Researcher: A tyrosine on one strand of the target, a DUF2283 domain-containing protein from an Actinomycetes bacterium, lies among hydrophobic and acidic side chains. Our binder is a nanobody, and both chains are numbered sequentially, without an antibody scheme.

The target is: MSTFTLEPELGVAYFKFSESKIDRTVELNPDLNIDLDADGKPVGIEFLRSSPTVPFDRLRDEFAFKLSELDLIRRVLPTI

The starting binder is: QVQLVESGGGVVQPGRSLRLSCAASGSISSFLVIGWYRQAPGKQRELVASILQPGDIINYADSVKGRFTISRDNSKNTMYLQMNSLKPEDTAVYYCYALDRRLFRSGNRPESDYWGQGTQVTVSS

The two are predicted to dock like this:
């Protein structure tokens, strides 16, 4: 079950895609981090500023995000 | 359970300085955000200063930019707010604040916020 948590005054948000344990965190750019499980699959995205730069092609190609997950990110992005 | 305890508040004349401290009972390096809020009588609580710890991104309220400095010492589990050139409108209860990174990631919003009990700062002639 995906969830989205936003703290707009602090400029942070988290999109959770999985209940799997976070194994490692990768800095994709200064605006966001990717949390991965032990199998390298996405657990969540940590947004570190308002109006973040989101490289959707890299999320799909390098981190195996599903099209449905990318669509969810696109829907929430204007609210960050 | 991390507890946050503020100190350093007091009564000062305009133009003077105070340094607030916030001691945590555990590690502050694990928080996503640490910072300071304030609440003046009859007003809503407002963010004063924050550190977003991934990337060390510091933000200030416009009303305090250039006068206040937030800092931390992770080895002492302590955050600080240096308040220079104090004005009467800075009079408020100041609260230290921390946002737990692990709980925020898991969607536990009510449980991810940690607040100190507050310390009074009064700027008056």
């Amino acid at each position: 079950m995906s969830t989205f948590t936003l703290e707009p005054e602090l400029g942070v948000a988290y999109f959770k895609f999985s209940e799997s344990k976070i194994d490692r965190t990768v800095e994709l750019n200064p605006d966001l981090n990717i949390d991965l499980d032990a199998d390298g699959k996405p657990v969540g995205i940590e947004f570190l500023r308002s109006s973040p730069t989101v490289p959707f092609d890299r999320l799909r190609d390098e981190f195996a995000f599903k099209l449905s997950e990318l669509d969810l990110i696109r829907r929430v992005l204007p609210t960050i | 359970q991390v507890q946050l305890v503020e100190s350093g508040g007091g009564v000062v004349q305009p133009g003077r300085s105070l340094r607030l401290s916030c001691a945590a009972s555990g590690s502050i390096s694990s928080f996503l955000v640490i910072g300071w809020y304030r609440q003046a009588p009859g007003k809503q609580r407002e963010l004063v200063a924050s550190i977003l710890q991934p990337g060390d991104i510091i933000n200030y309220a416009d009303s305090v930019k250039g006068r206040f400095t937030i800092s931390r010492d992770n080895s002492k589990n302590t955050m600080y707010l240096q308040m220079n050139s104090l004005k009467p409108e800075d009079t408020a209860v100041y609260y230290c604040y921390a946002l737990d990174r692990r709980l925020f990631r898991s969607g536990n919003r009510p449980e991810s916020d940690y607040w100190g009990q507050g310390t009074q700062v009064t700027v008056s002639s």

Modeller: Every structure here, like every gain, loss or tie, is a computed estimate rather than a measurement. That tyrosine is the target's Tyr14, met by Phe104 and Arg105 of the binder's CDR3. CDR1, CDR2 and framework residues cover the target's Glu9, Leu10, Val12 and Leu48.

Researcher: Consider Arg101→Lys + Phe104→Leu in CDR3. Does it raise, lower or preserve binding?

Modeller: It lowers predicted binding sharply, leaving no reliable pose. Arg101 forms a salt bridge with the target's Glu46, and Phe104 lies across its Thr5, Glu7, Val12, Ala13 and Tyr14. Lysine keeps the charge and leucine the hydrophobicity, but both lose a flat group, and either could be responsible.

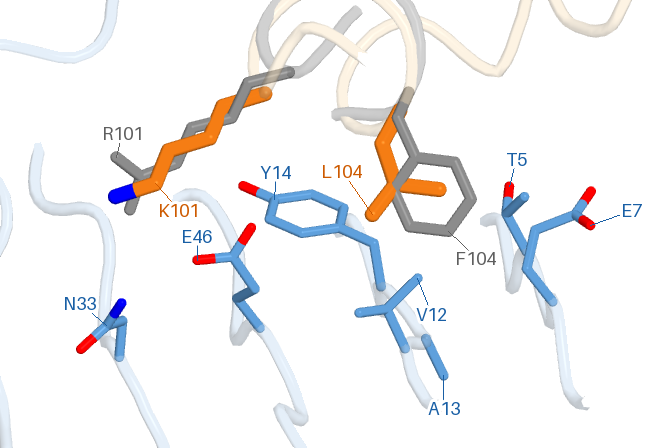
Arg101→Lys + Phe104→Leu near the target's Val12, Tyr14 and Glu46, with old side chains gray, new ones orange and target residues blue. These views use one predicted model apiece and draw its polar contacts as dashes; the text goes by what most predictions agree on, which may be fewer bonds.

Researcher: Does Arg101→Val alone disrupt association?

Modeller: Yes, severely, with no dependable pose predicted. Valine has neither the length nor the charge to pair with the target's Glu46, which suggests that arginine's reach matters here.

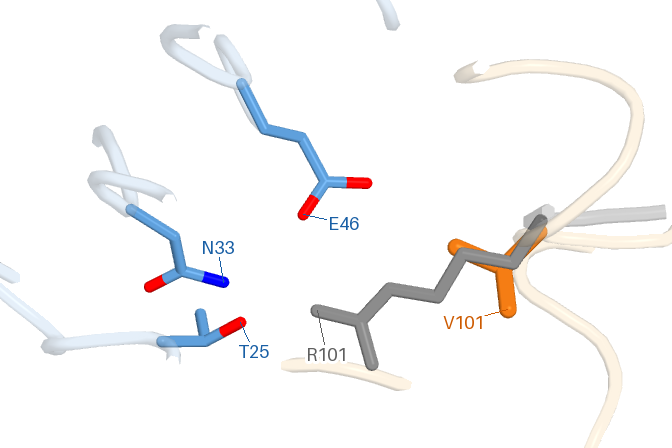
Arg101→Val with the target's Thr25, Asn33 and Glu46.

Researcher: Is Val33→Pro + Tyr97→Asp + Gly107→Ala an upgrade over the running best?

Modeller: No, it's a large predicted downgrade, and the pose is uncertain. Val33 in CDR1 and Tyr97 in CDR3 both rest against the target's Leu10, while Gly107 only grazes its Thr5. A charge beside that leucine or a proline in the backbone could hurt, but the effects are not separated.

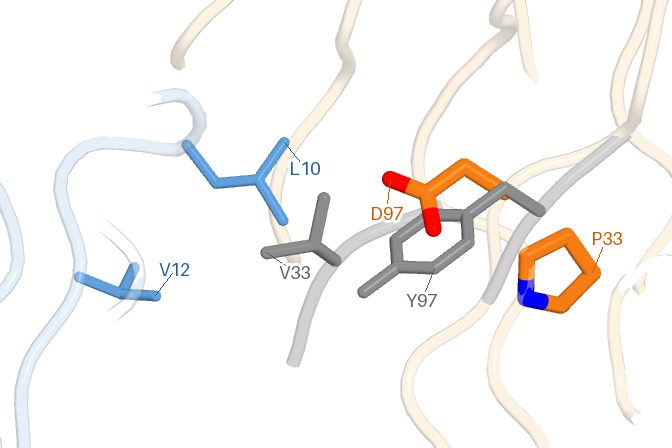
Val33→Pro + Tyr97→Asp, laid onto the earlier pose, with the target's Leu10 and Val12.

Researcher: Is binding lower or higher after Arg102→Asp in CDR3?

Modeller: Higher, by prediction, so this becomes the running best. Neither side chain holds a steady target contact, although the binder's Leu32 now reaches the target's Glu46. The contacts offer little explanation; the charge reversal may help settle an arginine-rich loop.

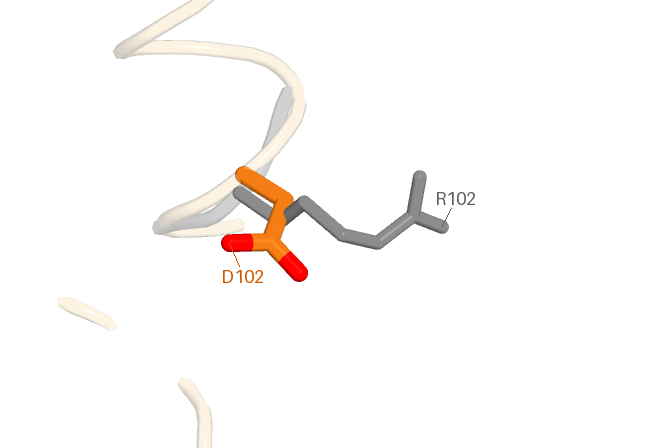
Arg102→Asp, with no target residue near enough to draw.

Researcher: Consider Val33→Ile. What does it do to binding?

Modeller: It roughly preserves predicted binding, and Val33 stays. Isoleucine keeps the target's Leu10 and adds Val12, but the binder's Leu32, Leu47 and Leu52 lose contact with Glu46, Glu9 and Val12 respectively. The extra carbon seems merely to redistribute the packing.

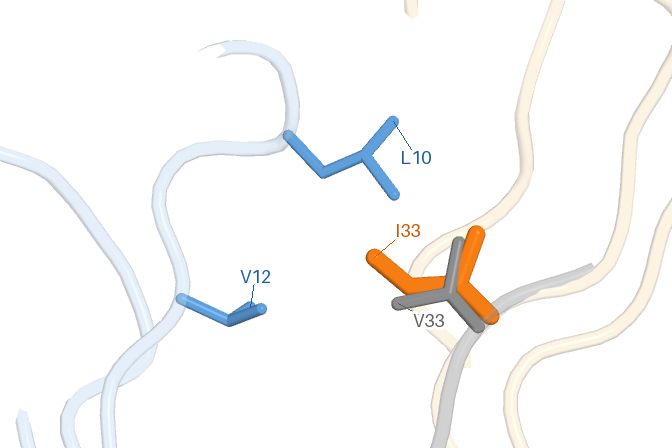
Val33→Ile beside the target's Leu10 and Val12.

Researcher: Does Leu32→Asn + Ser106→Ala disrupt association?

Modeller: Yes, the predicted loss is large. Leu32 in CDR1 touches the target's Val12 and Glu46, whereas asparagine hydrogen-bonds to Glu46 and leaves Val12. Binder position 106 skims the target's Lys16 either way, and the binder's Arg109 loses its packing against Glu7. Lost hydrophobic cover is a plausible cause, though not an isolated one.

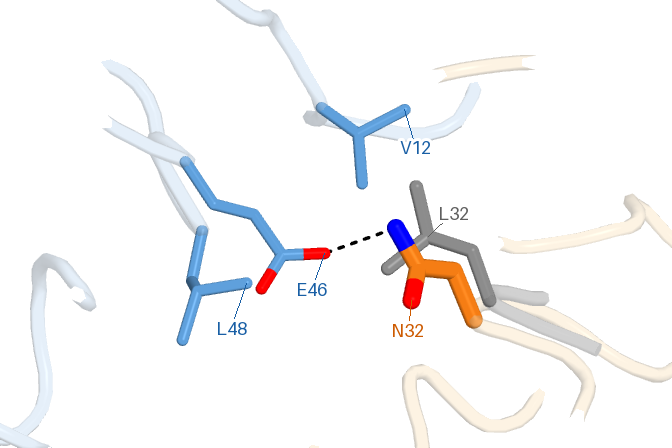
Leu32→Asn among the target's Val12, Glu46 and Leu48.

Researcher: Is Pro54→Thr + Leu99→Trp + Phe104→Ser an upgrade?

Modeller: No, it's a steep predicted downgrade without a trustworthy pose. Pro54 in CDR2 sits against the target's Leu48, and Leu99 in CDR3 brushes its Leu10 and Val12. Serine cannot cover the surface that Phe104 does, but crowding by tryptophan or a looser CDR2 could also contribute.

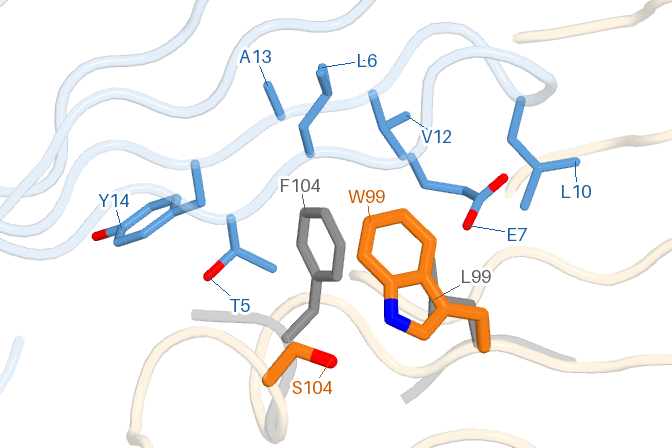
Leu99→Trp + Phe104→Ser, laid onto the earlier pose, near the target's Leu10, Val12 and Tyr14.

Researcher: Is binding lower or higher after Ile57→Thr + Phe104→Pro + Ser106→Pro?

Modeller: Much lower in the prediction, and no clear pose emerges. Ile57 in CDR2 only skirts the target's Pro30 and Leu48. The prolines are likelier suspects, since together they remove the Phe104 ring and constrain the CDR3 backbone.

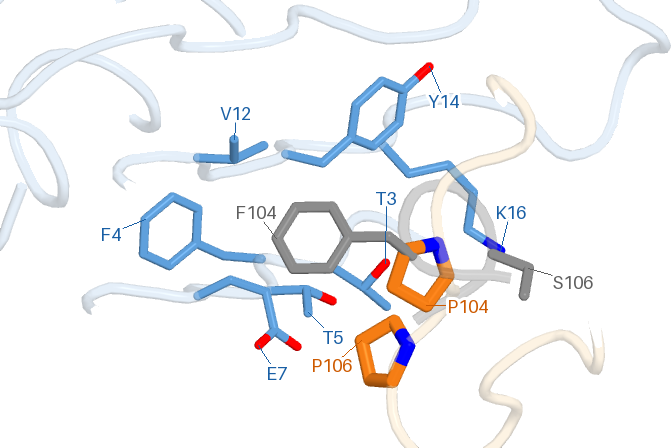
Phe104→Pro + Ser106→Pro near the target's Thr5, Tyr14 and Lys16.

Researcher: Consider Ile57→Met + Leu99→Phe. Does binding rise, fall or hold?

Modeller: It is predicted to fall. Met57 stays marginal, while Phe99 presses against the target's Glu7 and Leu10. Despite some gains elsewhere, the binder's Leu32, Leu47 and Leu52 let go of Glu46, Leu10 and Val12 respectively. The ring may win its contacts at their expense.

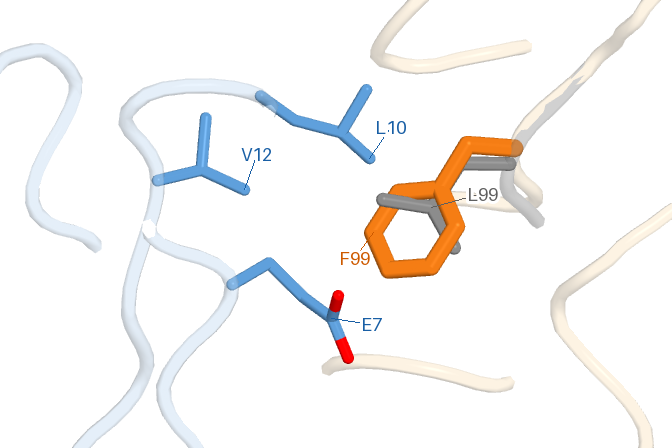
Leu99→Phe with the target's Glu7, Leu10 and Val12.

Researcher: Does Tyr97→His + Leu99→Ile + Arg105→Tyr disrupt association?

Modeller: Yes, strongly, in the model. His97 largely withdraws from the target's Leu10, and Ile99 meets its Glu7. Arg105 lies against the target's Tyr14 and Ile22, hydrogen-bonds to Thr25 and pairs with Asp35; tyrosine keeps only Tyr14 of these and hydrogen-bonds to Glu46, which loses its salt bridge to the binder's Arg101. No one change can be blamed.

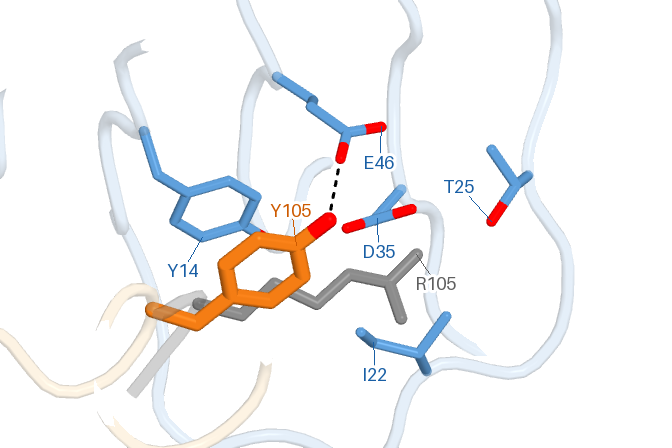
Arg105→Tyr among the target's Tyr14, Ile22, Thr25, Asp35 and Glu46.

Researcher: Is Ile57→Phe + Leu99→Tyr an upgrade?

Modeller: No, it's a predicted downgrade. Phe57 finds no lasting contact. Tyr99 hydrogen-bonds to the target's Glu7 and touches Leu10, but the binder's Leu47 leaves Glu9 and Leu10, and its Leu32 leaves Glu46. Again, a ring at 99 may displace other packing.

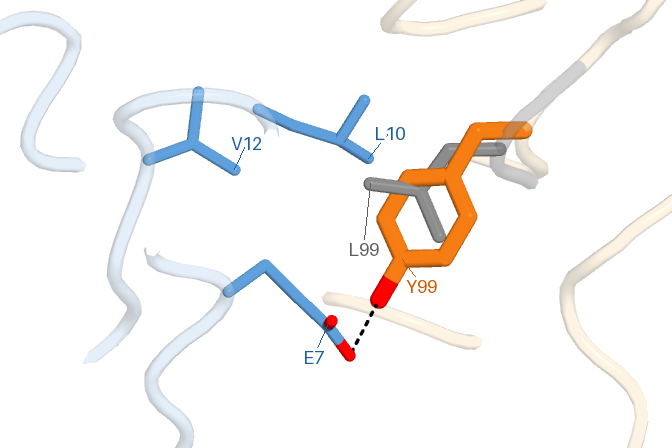
Leu99→Tyr beside the target's Glu7, Leu10 and Val12.

Researcher: Is binding lower or higher after Leu32→Arg + Arg101→Asn + Arg105→Asn?

Modeller: Far lower, as computed, with no convincing pose. The short, neutral asparagines cannot form the salt bridges to the target's Glu46 and Asp35, and Arg32 puts a charge where leucine covers its Val12. Any of these could contribute.

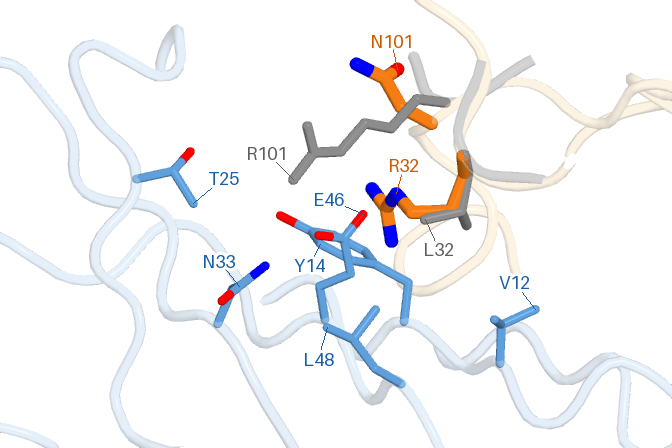
Leu32→Arg + Arg101→Asn, laid onto the earlier pose, near the target's Val12, Tyr14 and Glu46.

Researcher: Consider Leu52→Val + Arg105→Phe + Ser106→Thr. How does binding respond?

Modeller: Predicted binding rises, giving a new running best. Val52 in CDR2 keeps the target's Val12 and Leu48, and Thr106 remains peripheral. Phe105 gives up the bonds to Thr25 and Asp35 but contacts Tyr14, Ile22 and Glu46. The binder's Val33, Tyr37 and Ile57 gain packing against Val12, Glu9 and Leu48 respectively, while its Leu32 and Arg101 leave Glu46. A closer fit may outweigh the lost salt bridges, though the credit belongs to the set.

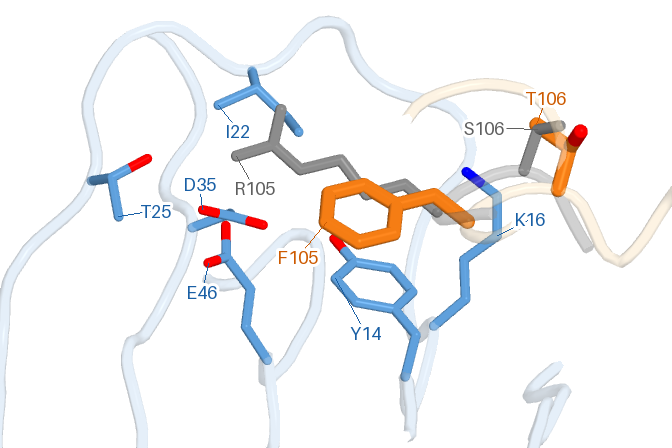
Arg105→Phe + Ser106→Thr near the target's Tyr14, Lys16, Ile22 and Glu46.

Researcher: Does Ile57→Ser + Phe104→Ser + Phe105→His disrupt association?

Modeller: Yes, heavily, and the predicted pose shifts. Ser57 loses most of isoleucine's contact with the target's Leu48 and Arg49, Ser104 holds nothing steadily, and His105 leaves Tyr14. The binder's Tyr37 also releases Glu9. Arg101 regains the target's Glu46, but that apparently cannot replace so much hydrophobic surface.

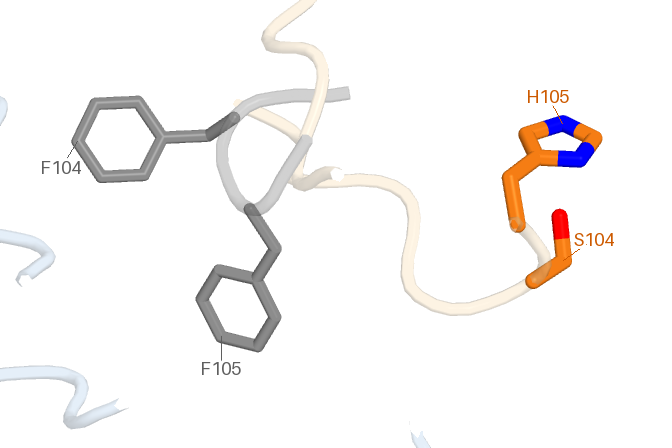
Phe104→Ser + Phe105→His, with the old binder laid onto the new pose and no target residue near enough to draw.

Researcher: Is Phe105→Leu alone an upgrade?

Modeller: No, it's a large predicted downgrade. Leucine keeps the target's Tyr14 but misses Ile22 and Glu46, and salt bridges from the binder's Arg101 to Asp35 and Glu46 do not compensate. Position 105 seems to need reach or a flat surface beyond simple hydrophobicity.

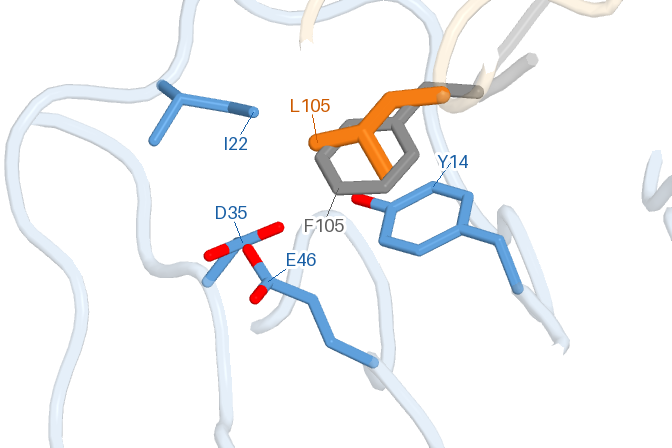
Phe105→Leu with the target's Tyr14, Ile22, Asp35 and Glu46.

Researcher: Is binding lower or higher after Phe105→Arg + Thr106→Gly?

Modeller: Higher, by prediction, and both changes are kept. Arg105 spans the target's Tyr14 and Ile22 and restores the Asp35 salt bridge, while the binder's Leu32 and Arg101 return to Glu46. Gly106 still only grazes the target's Lys16. Its flexibility may help seat the arginine, but the changes are not separated.

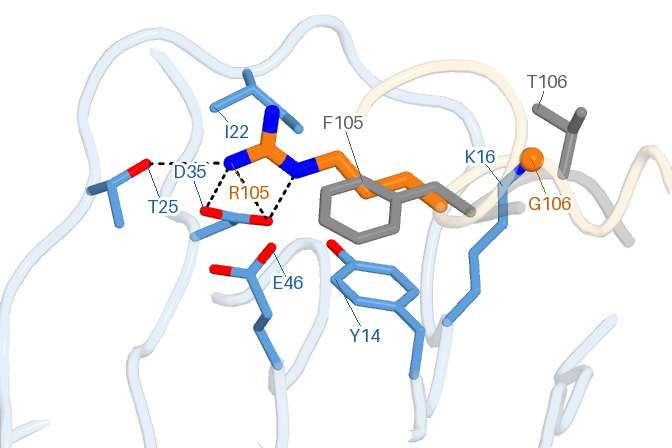
Phe105→Arg + Thr106→Gly near the target's Tyr14, Lys16, Ile22 and Asp35.

Researcher: Which design is best overall?

Modeller: The one from that round, which differs from the start by Leu52→Val + Arg102→Asp + Ser106→Gly. It is predicted to bind far better, with a confidently modelled interface.

Its sequence is: QVQLVESGGGVVQPGRSLRLSCAASGSISSFLVIGWYRQAPGKQRELVASIVQPGDIINYADSVKGRFTISRDNSKNTMYLQMNSLKPEDTAVYYCYALDRDLFRGGNRPESDYWGQGTQVTVSS

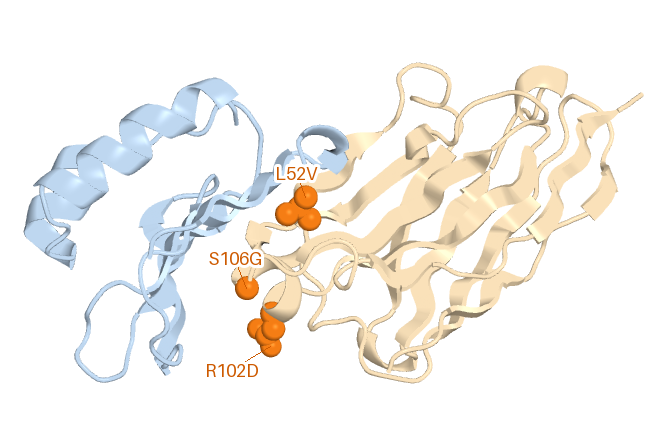
The final complex, with the target pale blue, the binder pale orange and side chains that differ from the start as orange spheres.

Researcher: What does this target want from a binder?

Modeller: The predictions favor a broad hydrophobic contact bordered by arginines. Keep the binder's Phe104 across the target's strands from Thr5 to Tyr14; every design replacing it fares much worse, though always with other changes. Position 105 suits a long or flat side chain reaching both Tyr14 and Ile22: phenylalanine serves, and arginine also pairs with Asp35. The binder's Arg101 faces Glu46 and resists replacement, even though its salt bridge can lapse, and its Arg109 pairs with Glu7.

The binder's Leu32, Val33, Leu47, Val52, Pro54, Ile57 and Tyr97 cover the target's Leu10, Val12 and Leu48, while framework Tyr37 hydrogen-bonds to Glu9. Aspartate is favored over arginine at binder position 102, and the best design has glycine at 106.

The predictions argue against valine at 101 and leucine at 105 and, less directly, against rings at 99, new prolines and polar replacements in the hydrophobic patch. An added hydrogen bond is no sure gain when existing packing is lost with it.